The binder, a nanobody, covers a mostly helical surface on a Microbacterium response regulator transcription factor. Glycines and an alanine leave shallow patches there, between polar and charged side chains.

Target: MPRRHSANPGALRVRPTLSPLPELTSREQEVLEALGEGKSTSEIAAALHLSVGTVKGYLSSIMAKWNARDRVQVIVLAVRSGALVLT

Starting binder: DVQLQESGGGLVQAGGSLRLSCAASGSISSFDAVGWWRQAPGKEREFVARIIRGEPPELADSVKGRFTISIDSAENTLALQMNRLKPEDTAVYYCFAADDSQYWGQGTQVTVSS

In silico complex, binder last:
């Protein structure tokens, strides 16, 4: 595997910290759970009665809170921390 | 390509105030989310305040009642008013914006002396 920790390509993206992940609000948690079910942004918006732009805003804020590069890393961090259970 | 530029940082005594501004090369109101994060030496970057499209502003518990976040559409800026500053607020403050991508400013240093 070409992956490295701490001193790798994109060196500033070395590894998640071991600190507890920042808590999410109830609305952020709902968005995260829907994402974990495989819902698209449009499906999440319909399910939660939000606009697509609002859902995208929540997803981007979760990524920023957790220092996640993308939605895949959000799911990985959520599963590792127990914030999300995938089946 | 979106560019964000922070201003308003500096050295201030405890109990003082600062106002940070973030200018964007595109329309600040067109983003899905905008906000402020901060990072102190040796610590993780932490959430300070944000505005998500269509939602009221949200602030971290540690700054509620002291900080206010706002968008000035006429000036096309995101602002962070910081009052009753404490030494613990010392950090580099980053402007954040997102649409389909995430954008970060270069950061502005805020130093609060006791």
């Amino acid at each position: 595997m070409p992956r490295r920790h701490s001193a790798n390509p994109g060196a500033l993206r070395v590894r998640p910290t071991l600190s507890p992940l920042p808590e999410l609000t109830s609305r952020e948690q709902e968005v995260l759970e829907a994402l974990g079910e495989g819902k698209s942004t449009s499906e999440i918006a319909a399910a939660l009665h939000l606009s697509v732009g609002t859902v995208k805003g929540y997803l981007s804020s979760i990524m920023a809170k957790w220092n996640a590069r993308d939605r895949v890393q959000v799911i990985v961090l959520a599963v590792r921390s127990g914030a999300l259970v995938l089946t | 390509d979106v560019q964000l530029q922070e201003s308003g940082g500096g050295l201030v005594q405890a109990g003082g105030s600062l106002r940070l501004s973030c200018a964007a090369s595109g329309s600040i109101s067109s983003f899905d989310a905008v906000g402020w994060w901060r990072q102190a030496p040796g610590k993780e970057r932490e959430f300070v305040a944000r505005i998500i499209r269509g939602e009221p502003p949200e602030l971290a518990d540690s700054v509620k009642g002291r900080f206010t976040i706002s968008i000035d559409s006429a000036e096309n800026t995101l602002a962070l008013q910081m009052n009753r500053l404490k030494p613990e607020d010392t950090a580099v403050y980053y402007c954040f914006a997102a649409d389909d991508s995430q954008y970060w400013g270069q950061g502005t240093q805020v130093t609060v002396s006791s």

Every structure here is modeled, and every binding outcome is computed rather than measured. Numbering is sequential along each chain, with no antibody scheme. Each step makes one substitution in the parent, the best design so far.

## Step 1: Asp100→Lys

The binder's Asp100, in CDR3, forms a salt bridge with target Lys56. Does Asp100→Lys leave affinity intact?

Prediction: No, affinity drops sharply. The model finds no reliable placement for the binder, plausibly because an attractive charge pair becomes repulsive.

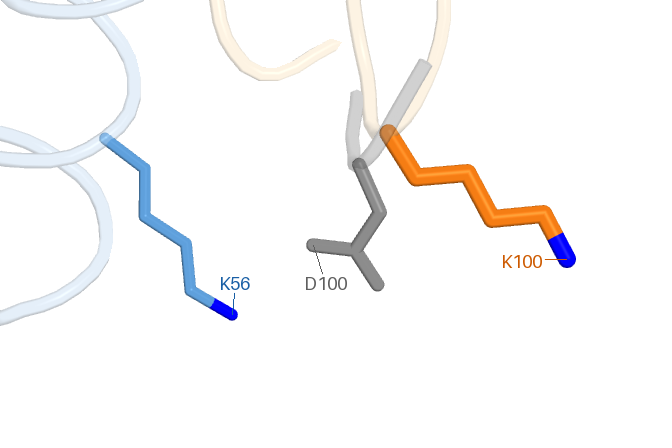
Asp100→Lys near target Lys56, with the old side chain gray, the new one orange and target residues blue. Only one of the repeated predictions is pictured each time, with dashes for its possible hydrogen bonds; some don't hold up in repeat predictions, and the text doesn't count them.

## Step 2: Gln102→Leu

Gln102, in CDR3, hydrogen-bonds to the backbone of target Ser60. True or false: the Gln102→Leu variant binds less tightly than the parent.

Prediction: True. Leucine packs against target Ala64, Asn67 and Arg69, but its side chain cannot hydrogen-bond, and the binder's Asp32 loses its salt bridge to target Lys56. The new packing apparently fails to repay those losses.

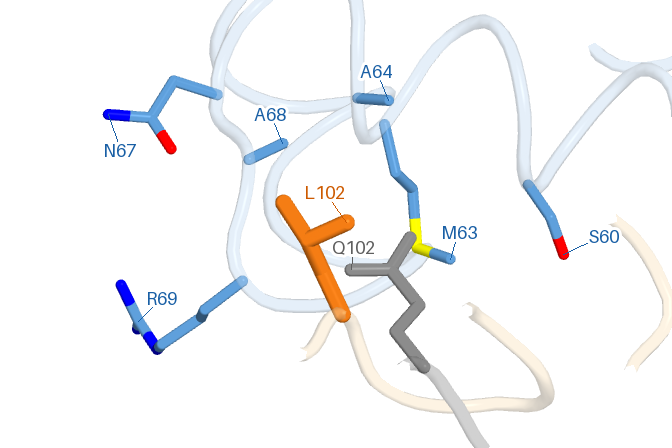
Gln102→Leu with target Ser60, Ala64, Asn67 and Arg69.

## Step 3: Ile52→Leu

Ile52, in CDR2, rests against target Gly57 and Tyr58. Consider Ile52→Leu. Does it raise, lower or preserve binding?

Prediction: It lowers binding greatly, and no convincing complex emerges. The two residues are equally large and both hydrophobic, so isoleucine's branching near the backbone may be what fits.

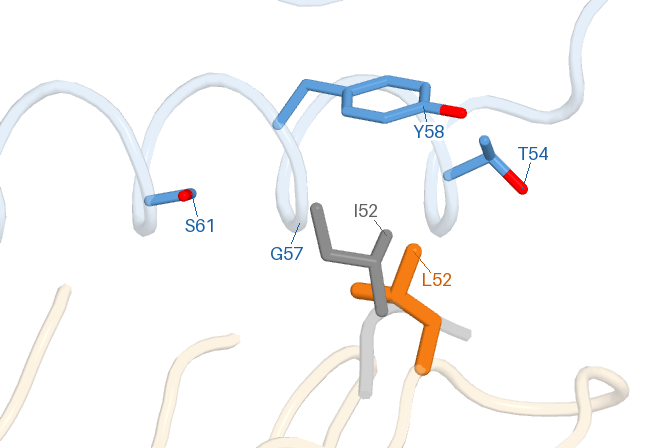
Ile52→Leu with target Thr54, Gly57 and Tyr58.

## Step 4: Asp32→Thr

Asp32, in CDR1, packs against target Gly53 and Lys56 and forms a salt bridge with the lysine. What is the likely effect of Asp32→Thr?

Prediction: Likely no real change, and the parent stays. Threonine keeps both packing contacts without the salt bridge. That bridge seems dispensable, perhaps because the binder's Asp100 also pairs with this lysine.

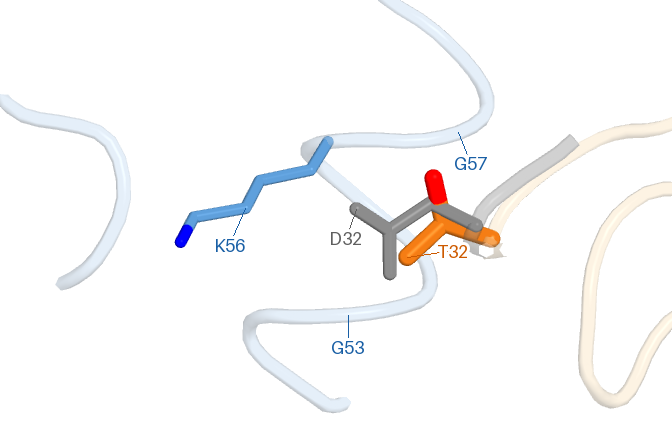
Asp32→Thr with target Gly53 and Lys56.

## Step 5: Arg50→Tyr

Arg50, in CDR2, forms a salt bridge with target Glu28 and a hydrogen bond with Ser61, though it lies near the target's positive Lys65. Does Arg50→Tyr make the binder bind better?

Prediction: No, it binds far worse, with no dependable pose. A rigid, neutral ring probably cannot replace arginine's reach and polar contacts.

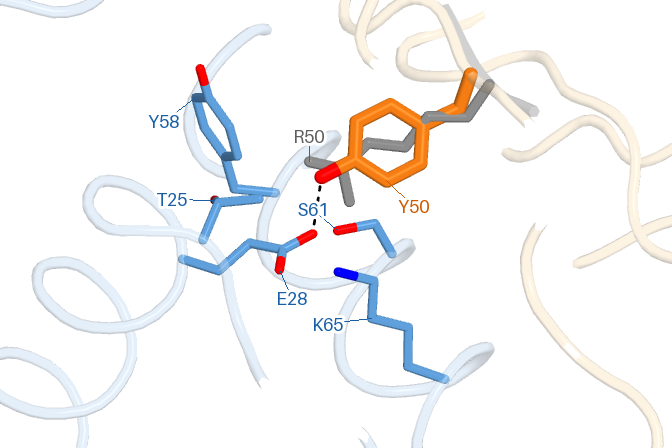
Arg50→Tyr with target Glu28, Ser61 and Lys65.

## Step 6: Ala98→Ser

Ala98, in CDR3, only grazes target Ser60. Would Ala98→Ser disrupt binding?

Prediction: No, it enhances binding. The added hydroxyl hydrogen-bonds to target Ser60, probably gaining a contact for very little extra bulk. This variant becomes the parent.

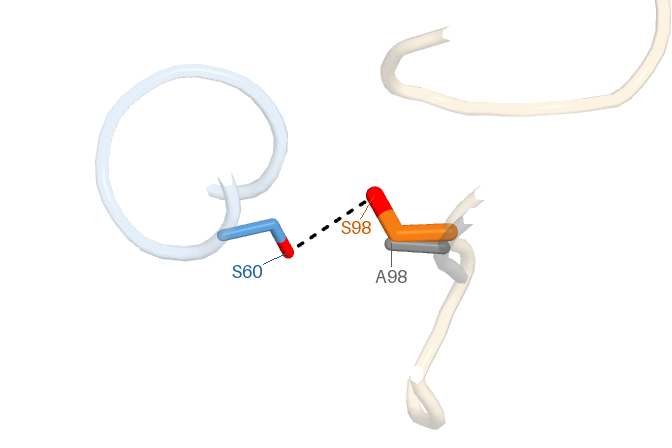
Ala98→Ser with target Ser60.

## Step 7: Asp100→Asn

In the new parent, Asp100 still pairs with target Lys56. Does Asp100→Asn leave affinity intact?

Prediction: No, affinity falls steeply, and the binder's position becomes uncertain. Asparagine keeps nearly the same shape, which suggests that the negative charge matters.

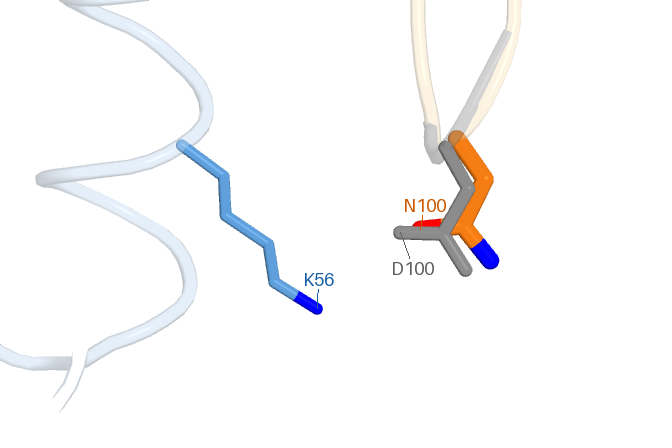
Asp100→Asn near target Lys56.

## Step 8: Phe96→Ile

Phe96, at the base of CDR3, lies against target Ser60 and Ala64. True or false: Phe96→Ile weakens binding relative to the parent.

Prediction: True, by a wide margin. Isoleucine hardly reaches target Ser60, and the binder shifts, trading several contacts for others. The larger ring probably fills space that isoleucine cannot.

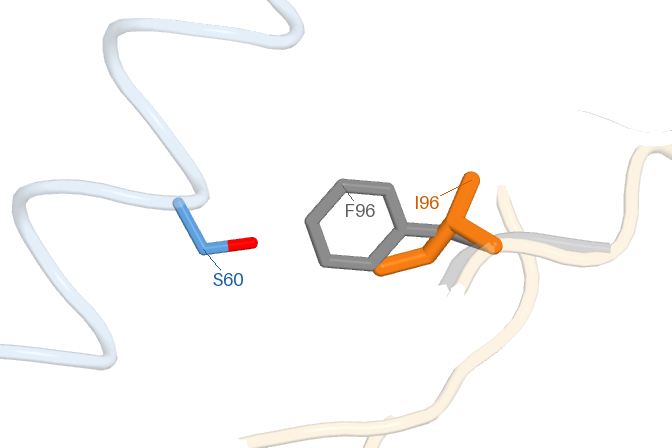
Phe96→Ile with target Ser60, the old binder laid onto the new pose.

## Step 9: Ile52→Asn

Ile52 now touches target Thr54, Gly57 and Tyr58. Consider Ile52→Asn. Does binding rise, fall or hold?

Prediction: It falls. The binder shifts, and asparagine packs against target Gly53 and hydrogen-bonds to its backbone. Together with the leucine result, this suggests that neither a new polar contact nor hydrophobicity alone replaces isoleucine's shape.

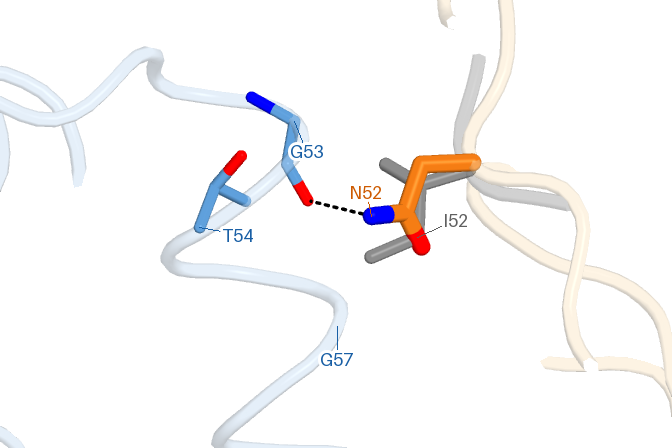
Ile52→Asn with target Gly53, Thr54 and Gly57, the old binder laid onto the new pose.

## Step 10: Asp100→Leu

The parent retains the salt bridge between its Asp100 and target Lys56. What is the likely effect of Asp100→Leu?

Prediction: Likely a large loss in binding. The binder adopts a different pose, with leucine against target Arg80. Losing the carboxylate may remove an anchor for the original orientation.

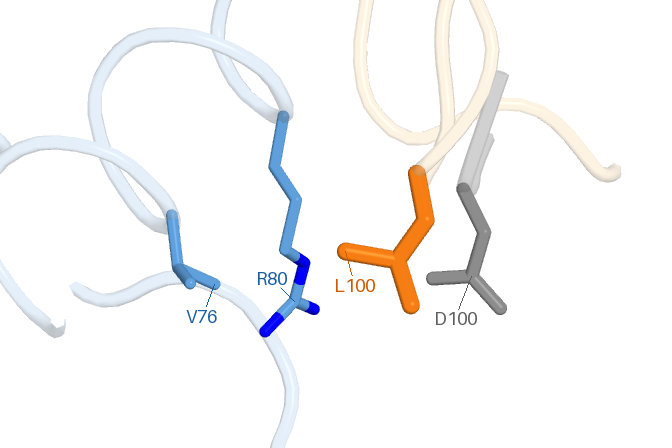
Asp100→Leu with target Val76 and Arg80, the old binder laid onto the new pose.

## Step 11: Ala33→Ser

Ala33, in CDR1, sits against target Gly57. Does Ala33→Ser improve binding?

Prediction: No, binding is much worse, and the model cannot place the binder with confidence. A hydroxyl may be costly to bury against a glycine, which has no side chain to partner it.

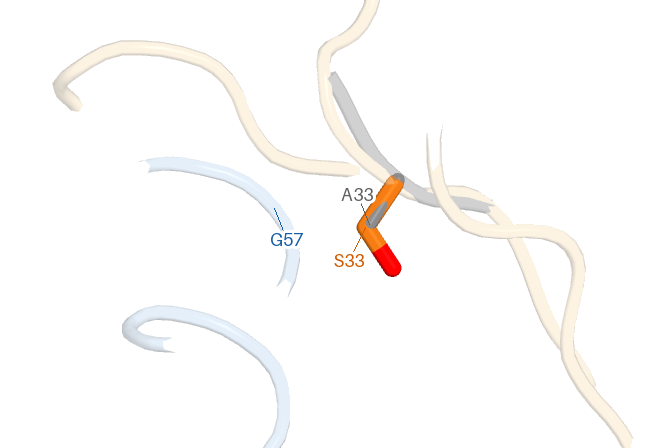
Ala33→Ser with target Gly57, the variant laid onto the parent's pose.

## Step 12: Glu55→Leu

Glu55, in CDR2, packs against target Thr54 and Tyr58 and hydrogen-bonds to the tyrosine. Would Glu55→Leu disrupt binding?

Prediction: Yes, severely, and no trustworthy pose results. Leucine could offer packing but no side-chain hydrogen bond, so this spot probably needs a polar tip.

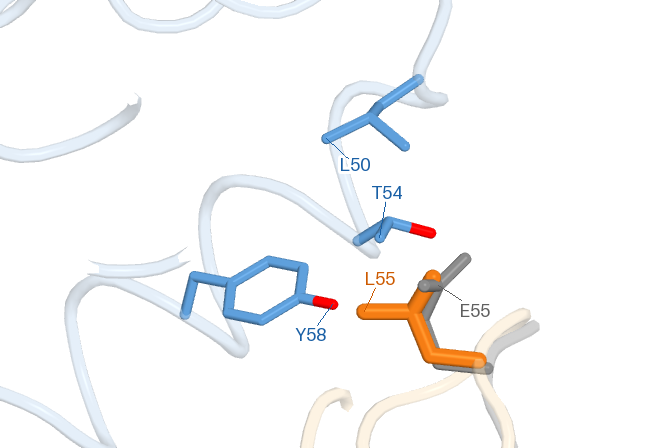
Glu55→Leu with target Thr54 and Tyr58, the variant laid onto the parent's pose.

## Step 13: Ala33→Ile

The parent's Ala33 still presents its methyl group to target Gly57. Does Ala33→Ile leave affinity intact?

Prediction: Affinity actually increases. Isoleucine packs against target Lys56, although the binder's Asp32 loses touch with target Gly53, and its Phe96 with target Ser60. Lysine's hydrocarbon stem can serve as a nonpolar surface, which may explain why isoleucine suits this position and serine does not. This variant becomes the parent, keeping Ser98.

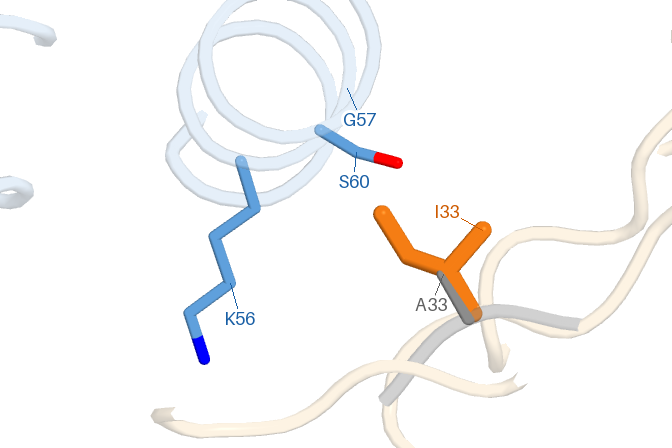
Ala33→Ile with target Lys56, Gly57 and Ser60, the old binder laid onto the new pose.

## Step 14: Gln102→Asn

Gln102 now hydrogen-bonds to the backbone and side chain of target Ser60, packs against Ser60 and Met63, and makes a backbone hydrogen bond with target Arg69. True or false: the Gln102→Asn variant binds less tightly than the parent.

Prediction: True, far less tightly. Asparagine keeps the hydrogen bonds but loses the packing on target Ser60, while the binder's Asp100 gains a salt bridge to target Arg71. Glutamine's length may matter, but these contacts do not explain so large a drop.

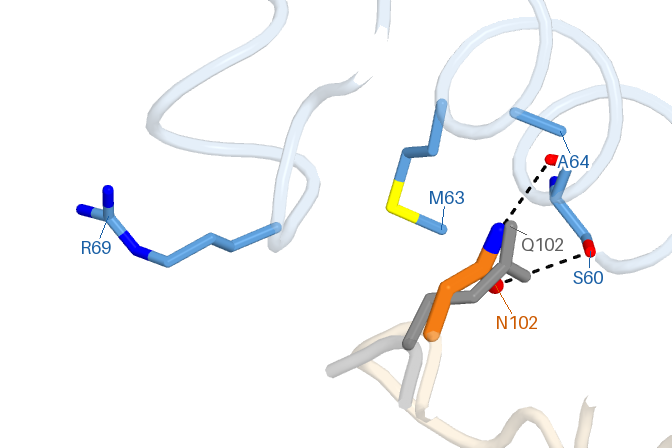
Gln102→Asn with target Ser60, Met63 and Arg69.

## Step 15: Ser101→Glu

Ser101, in CDR3, just brushes target Arg69 and Asp70. Consider Ser101→Glu. Does it raise, lower or preserve binding?

Prediction: It raises binding. Glutamate packs along target Arg69 and forms a salt bridge with it, apparently outweighing repulsion from the target's nearby Asp70. The substitution joins Ile33 and Ser98 in the parent.

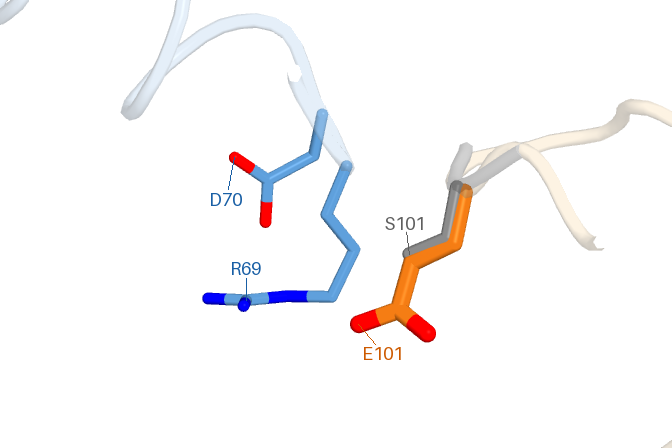
Ser101→Glu with target Arg69 and Asp70.

## Step 16: Asp100→Ser

In this parent, Asp100 no longer pairs with target Lys56 and makes only slight contact with target Asp70. What is the likely effect of Asp100→Ser?

Prediction: Likely a loss in binding. Serine makes no lasting target contact, and the binder's Asp32 loses its salt bridge to target Lys56. Aspartate may therefore also help indirectly, through overall charge or loop shape.

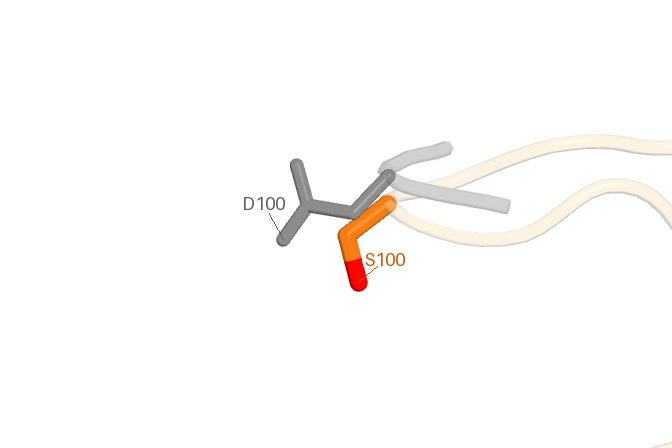
Asp100→Ser, the old binder laid onto the new pose, with no target residue close enough to draw.

## What the target wants

The best design combines Ala33→Ile, Ala98→Ser and Ser101→Glu. It is predicted to bind far better than the starting binder, with a confidently modeled interface.

Final binder: DVQLQESGGGLVQAGGSLRLSCAASGSISSFDIVGWWRQAPGKEREFVARIIRGEPPELADSVKGRFTISIDSAENTLALQMNRLKPEDTAVYYCFASDDEQYWGQGTQVTVSS

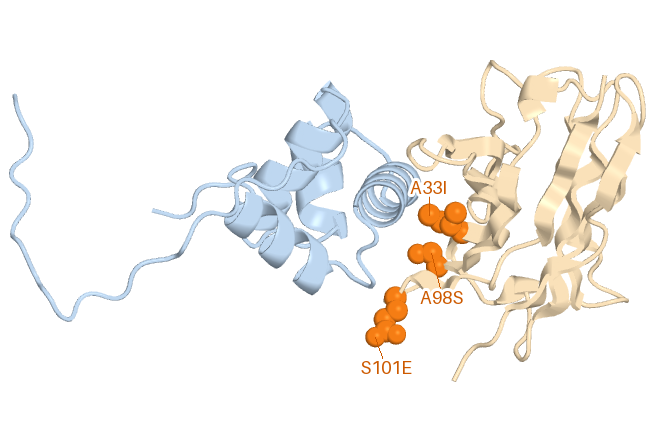
The final complex, target pale blue and binder pale orange, with side chains that differ from the start as orange spheres.

The predictions favor nonpolar packing against target Lys56, supplied by the binder's Ile33, and an acidic partner for target Arg69, supplied by Glu101. Around target Ser60 they favor hydrogen bonding from Gln102 and a small hydroxyl at binder position 98, although Ser98's bond is not among the final model's main contacts.

In CDR2 they favor keeping the long, basic Arg50, the branched Ile52 and the polar Glu55. In the final model, Arg50 engages target Gly57 and Ser61, Ile52 covers target Gly53, and Glu55 hydrogen-bonds to target Ser51. The binder's Trp37 and Trp104, never varied, cover target Ala64. Binder position 32 is more forgiving, accepting threonine when tested.

The predictions argue against removing the binder's negative charge at position 100, shrinking the ring at 96, placing serine at 33, or putting leucine in place of the hydrogen bonders at 55 and 102. Even conservative swaps, such as Ile52→Leu and Gln102→Asn, carry large predicted costs on this surface.